# A minibinder for a putative P27-family phage terminase small subunit

How can a small helical protein recognize a surface that mixes aromatic and aliphatic side chains with charged ones? Covering nonpolar groups releases water, but covering a charge is costly unless a partner replaces its hydration. The largely helical site on this target, a putative P27-family phage terminase small subunit from Pseudomonadota, poses that problem to an 86-residue minibinder. All structures and binding effects described here come from computation, not measurement.

Target sequence: MTTPKPPSHLKPATRKWWASVVADFELEPHHLRLLQLAAEAWDQAQTAREVLDRDGQTFLDRFGQPKERPEVGILQNARISFARLLRELALDGVDGPEAPRAPRTADYGARR

Starting binder: GLAEKYAAPLLRLRMRAKRKAKEGDDEGMIEVLDEMFDFLLSKARADPEMTGEHSDAEIREIVSEIVAAEATILRRYMAELARAAQ

Each mutant is built on and compared with the baseline, the best design up to that point.

## H54Y/R75L

Binder His54 lies in a loop without a steady partner. Arg75, on helix 4, pairs with target Asp24 and rests against Phe25, Leu86 and Ala90. Under H54Y/R75L, predicted binding is better, and both substitutions enter the baseline.

Leu75 gives up the salt bridge but keeps the nonpolar neighbours and adds target Leu89. A hydrocarbon probably suits this patch better than a charge. Tyr54 makes no steady contact, though its contribution cannot be separated.

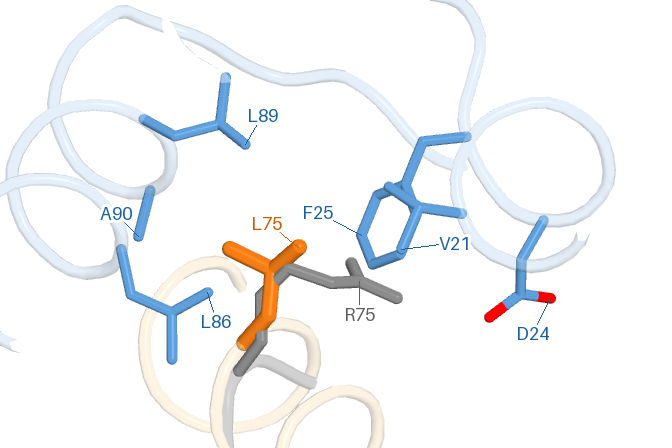
R75L, with the old side chain gray and the new one orange, beside target Phe25, Leu86, Leu89 and Ala90 in blue. Dashes in these pictures mark polar contacts in a single prediction; the text follows the consensus of the predictions, so the two can differ.

## F37A

Phe37, on binder helix 2, leans against target Arg49. Consider its truncation to alanine, which is predicted to leave binding about the same. The baseline stands. Ala37 has no lasting contact, suggesting that the ring adds little here.

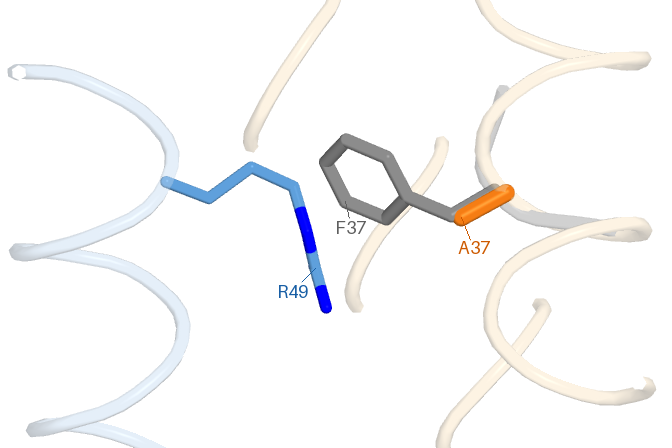
F37A beside target Arg49.

## A21V

Ala21, on binder helix 1, hydrogen-bonds through its backbone to target Arg87. The A21V mutant is expected to associate about as readily as the baseline and is not kept. The bond persists, presumably because a main-chain interaction can accommodate either side chain.

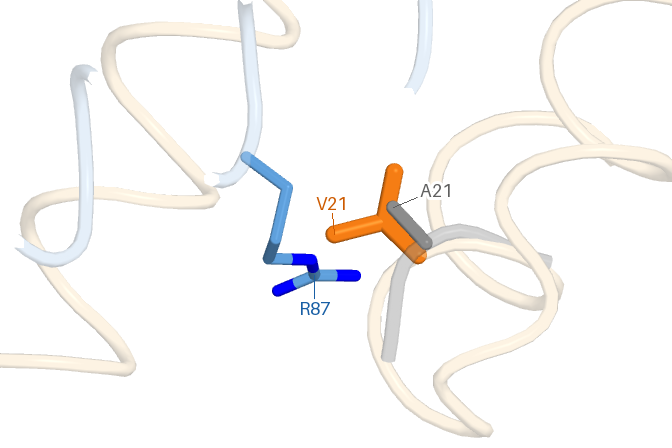
A21V near target Arg87.

## D34Q

Asp34, on binder helix 2, forms salt bridges with target Arg49 and Arg79. Under D34Q, modelled binding is essentially unaffected, and aspartate stays. The neutral amide loses the ion pairs but touches and hydrogen-bonds to Arg79, so a formal charge appears dispensable.

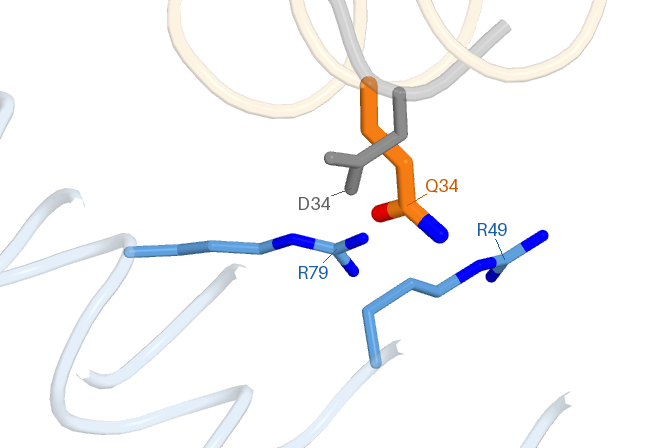
D34Q with target Arg49 and Arg79.

## D26W/M29Y

On binder helix 2, Asp26 forms a salt bridge with target Arg87 and lies against Ala83 and Arg84, while Met29 contacts Ala83. Making both aromatic with D26W/M29Y greatly worsens predicted binding, and the mutant is set aside.

Trp26 touches Arg87 without pairing with its charge, and Tyr29 only grazes target Ala83 and Leu86. Binder Ala21 also loses its bond to Arg87. The carboxylate may have held that arginine in place, but either substitution could contribute.

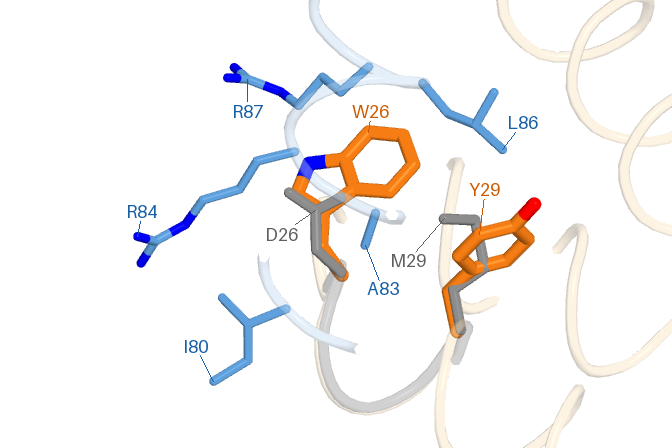
D26W/M29Y among target Ala83, Arg84, Leu86 and Arg87.

## D26M/L75V

This mutant replaces binder Asp26, the partner of target Arg87, and shortens Leu75 in the nonpolar patch around target Phe25. It is predicted to associate far less readily than the baseline, which is retained.

Met26 contacts Arg87, but the salt bridge and the bond from binder Ala21 vanish. Val75 no longer reaches target Leu89. Lost charge pairing and looser packing may both matter.

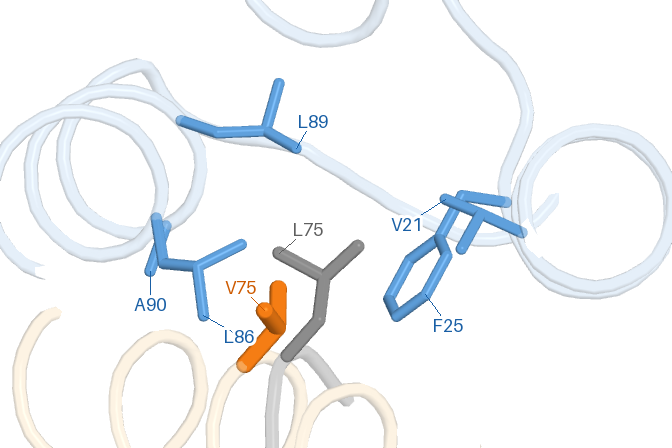
L75V facing target Phe25, Leu86, Leu89 and Ala90.

## S64T

Ser64, on binder helix 4, hydrogen-bonds to target Trp42 and Gln46. Under S64T, computed binding is little changed, so serine remains. Threonine sits against the same residues without those bonds, and packing by its added methyl group may offset their loss.

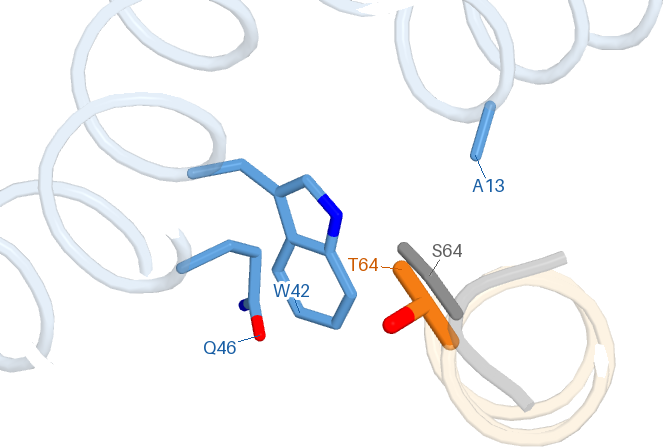
S64T beside target Ala13, Trp42 and Gln46.

## R60H/E61L

On binder helix 4, Arg60 contacts target Glu50 and pairs with Asp53, while Glu61 just brushes target Ala13. Consider R60H/E61L, which in the model leaves binding much as it was and is not carried forward.

His60 hydrogen-bonds to Asp53 and touches target Arg49 and Glu50, and Leu61 settles against Ala13. These contacts plausibly compensate for the lost salt bridge.

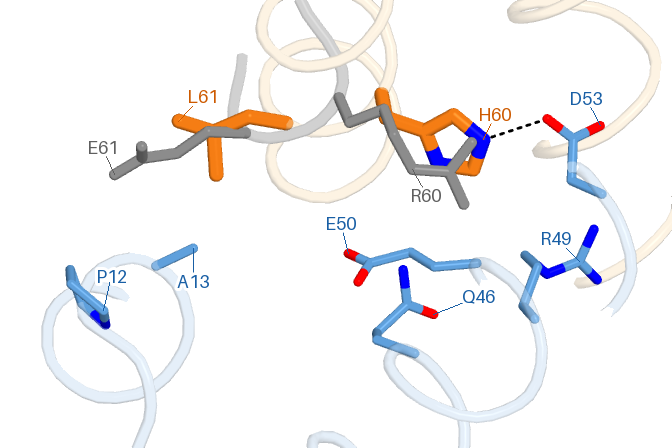
R60H/E61L with target Ala13, Arg49, Glu50 and Asp53.

## D26W/A79V

Here the change at binder Asp26, beside target Arg87, accompanies one at helix 4 residue Ala79, which touches target Ala90. The mutant is expected to associate far less readily than the baseline and is dropped.

Trp26 and Val79 still meet those partners, but the binder shifts on the target. Arg87 loses its salt bridge and its bond to binder Ala21, and binder Leu75 leaves target Leu89. Added bulk at either position could cause the movement.

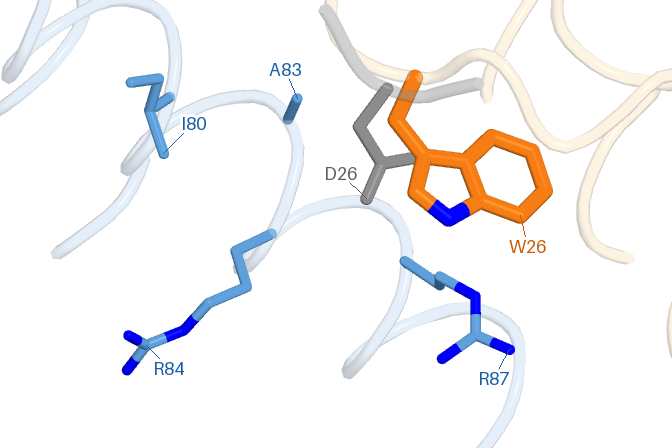
D26W beside target Ile80, Ala83, Arg84 and Arg87.

## G24T/D26Y

Binder Gly24, in a loop, makes glancing contact with target Arg87, the ionic partner of Asp26. Under G24T/D26Y, predicted binding is far worse, and the baseline holds.

Thr24 finds no steady partner. Tyr26 lies against Arg87, but the salt bridge and the bond from binder Ala21 again disappear. An aromatic ring seems a poor replacement for the carboxylate, although threonine might also strain the loop.

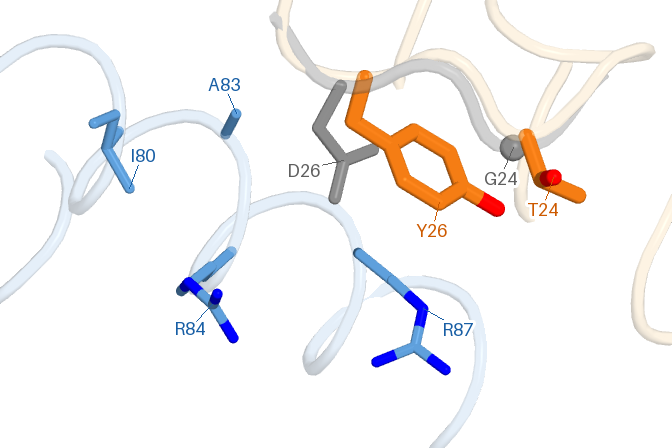
G24T/D26Y near target Ile80, Ala83, Arg84 and Arg87.

## A82Y

Ala82, near the end of binder helix 4, touches target Leu91. Enlarging it with A82Y is predicted to leave binding roughly unchanged, so alanine stays. Tyr82 hydrogen-bonds to target Arg87 and spreads over Ala90 and Leu91. The contacts do not explain why this brings no gain.

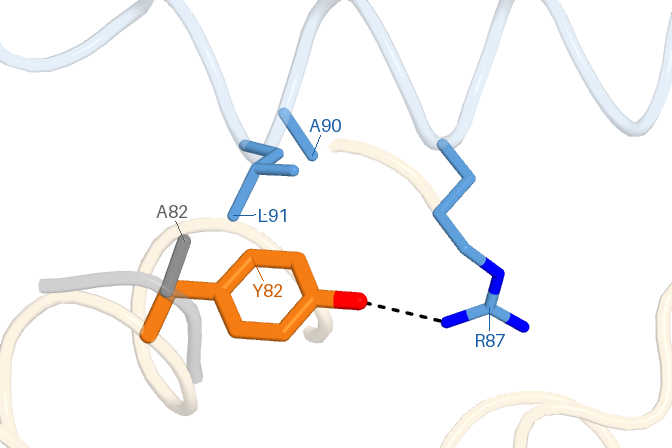
A82Y with target Arg87, Ala90 and Leu91.

## G24A/D34E

Binder Gly24 skims target Arg87, while Asp34 pairs with target Arg49 and Arg79. The G24A/D34E mutant is modelled to associate about as readily as the baseline and is not adopted. Ala24 remains marginal and Glu34 keeps the salt bridges, probably because the flexible arginines accommodate a longer acid.

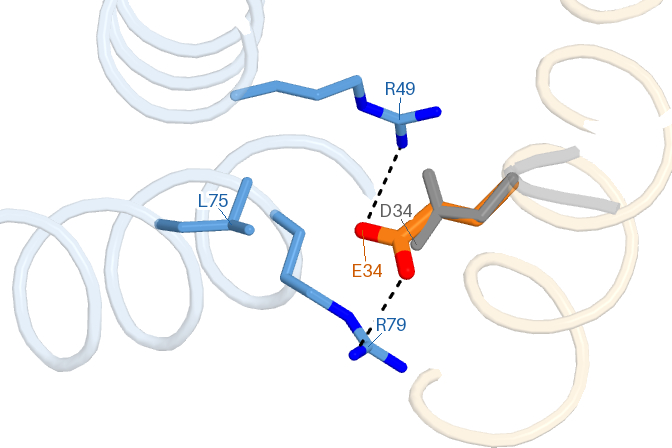
D34E beside target Arg49 and Arg79.

## A71V/A82D

On binder helix 4, Ala71 meets target Phe82, and Ala82 meets target Leu91. Under A71V/A82D, computed binding is far worse, and neither change is kept.

Val71 now also contacts target Trp17 and Leu86, while Asp82 remains against Leu91. The branched valine may crowd a tight spot, or the carboxylate may be poorly hydrated beside leucine. Size alone is an unlikely problem at binder position 82, which tolerates tyrosine.

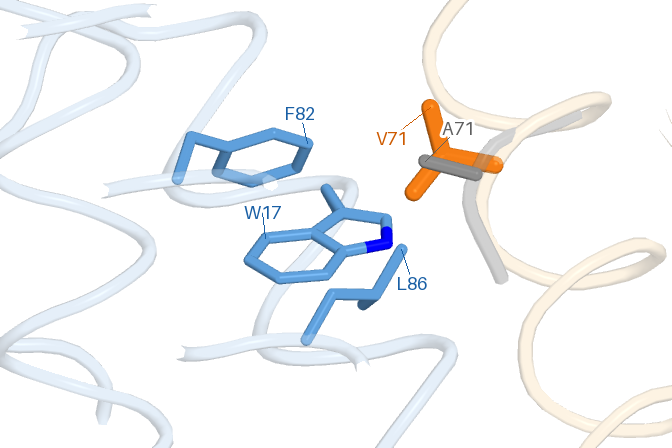
A71V among target Trp17, Phe82 and Leu86.

## D26W/R83H

Binder Asp26 pairs with target Arg87, and Arg83 on helix 4 hydrogen-bonds to the backbone of target Val94. Consider D26W/R83H, which sharply worsens predicted binding and leaves the baseline in place.

His83 has no steady contact, and Trp26 touches Arg87 with the salt bridge and the bond from binder Ala21 gone. F37A and A21V lose the Val94 bond without evident cost, making position 26 the likelier cause.

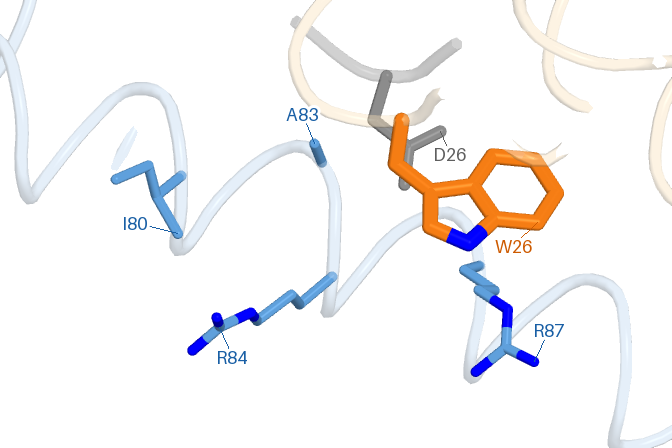
D26W with target Ile80, Ala83, Arg84 and Arg87.

## I30V/L33K

On binder helix 2, Ile30 rests against target Arg79 and Phe82, and Leu33 scarcely reaches that same ring. The I30V/L33K mutant is predicted to associate less readily than the baseline and is set aside.

Val30 keeps its neighbours and adds target Ala83. Lys33 lies against target Trp42 and Phe82, while binder Ala71 loses contact with Phe82. Partial burial of the lysine's charge may be costly, though the smaller valine could share responsibility.

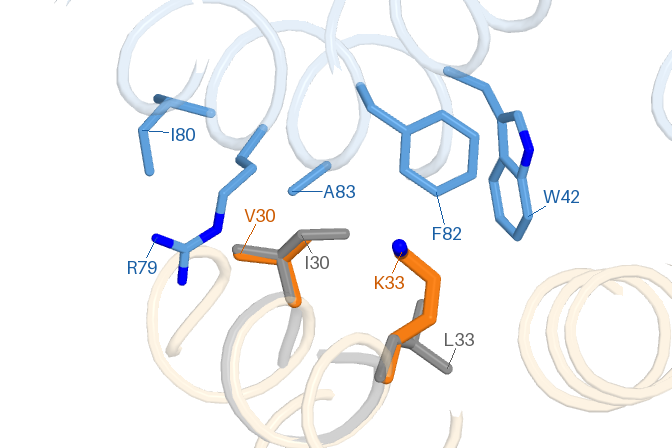
I30V/L33K near target Trp42, Arg79, Phe82 and Ala83.

## A68L

Ala68, on binder helix 4, touches target Trp17 and Trp42, and its backbone hydrogen-bonds to Trp17. Under A68L, predicted binding is better, and the mutant becomes the baseline.

Leu68 preserves those interactions and extends to target Thr14 and Phe82, probably filling an aromatic-lined space that alanine leaves open. Elsewhere, binder Glu27 gains a salt bridge with target Arg79.

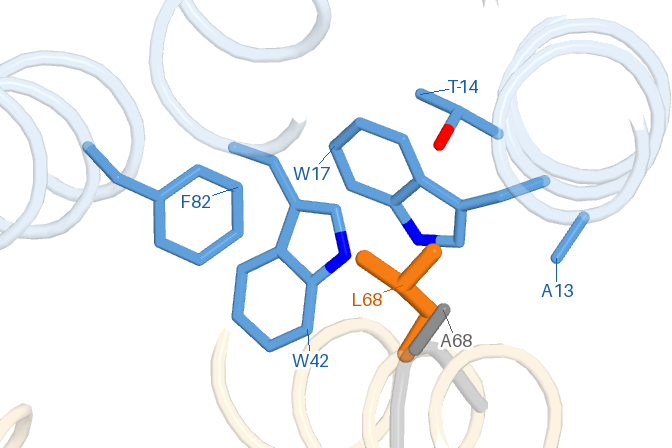
A68L among target Thr14, Trp17, Trp42 and Phe82.

## H54Y/A68L/R75L

The best design of the series carries H54Y/A68L/R75L. It is predicted to bind far better than the starting binder, and its interface is modelled with confidence.

Final binder: GLAEKYAAPLLRLRMRAKRKAKEGDDEGMIEVLDEMFDFLLSKARADPEMTGEYSDAEIREIVSEIVLAEATILLRYMAELARAAQ

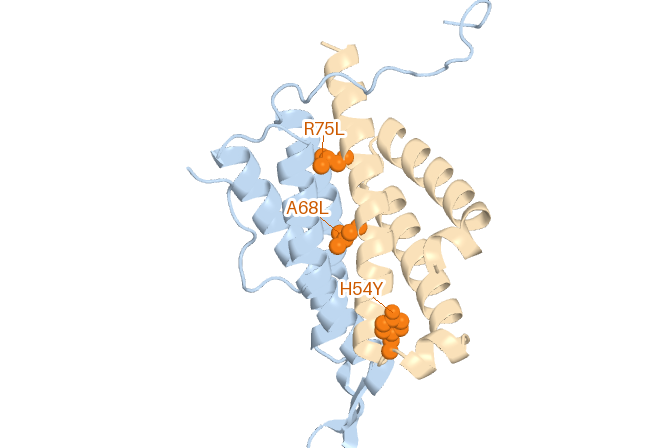
The whole complex, with the target pale blue, the binder pale orange and the H54Y/A68L/R75L side chains as orange spheres.

## What the site asks of a binder

The predictions favor well-fitted nonpolar side chains on binder helix 4: leucine at 68 against target Trp17, Trp42 and Phe82, and probably leucine at 75 against target Phe25, Leu86, Leu89 and Ala90. On helix 2, they favor keeping Asp26 opposite target Arg87. Every mutant lacking it fares far worse, although each also carries another substitution.

Binder positions 21, 24, 34, 37, 60, 61 and 64 tolerate at least some change without predicted gain. The features to avoid, all inferred from paired substitutions, are large neutral residues at 26, branching at 71, a shorter side chain at 75, and charges pressed against nonpolar surface at 33 or 82.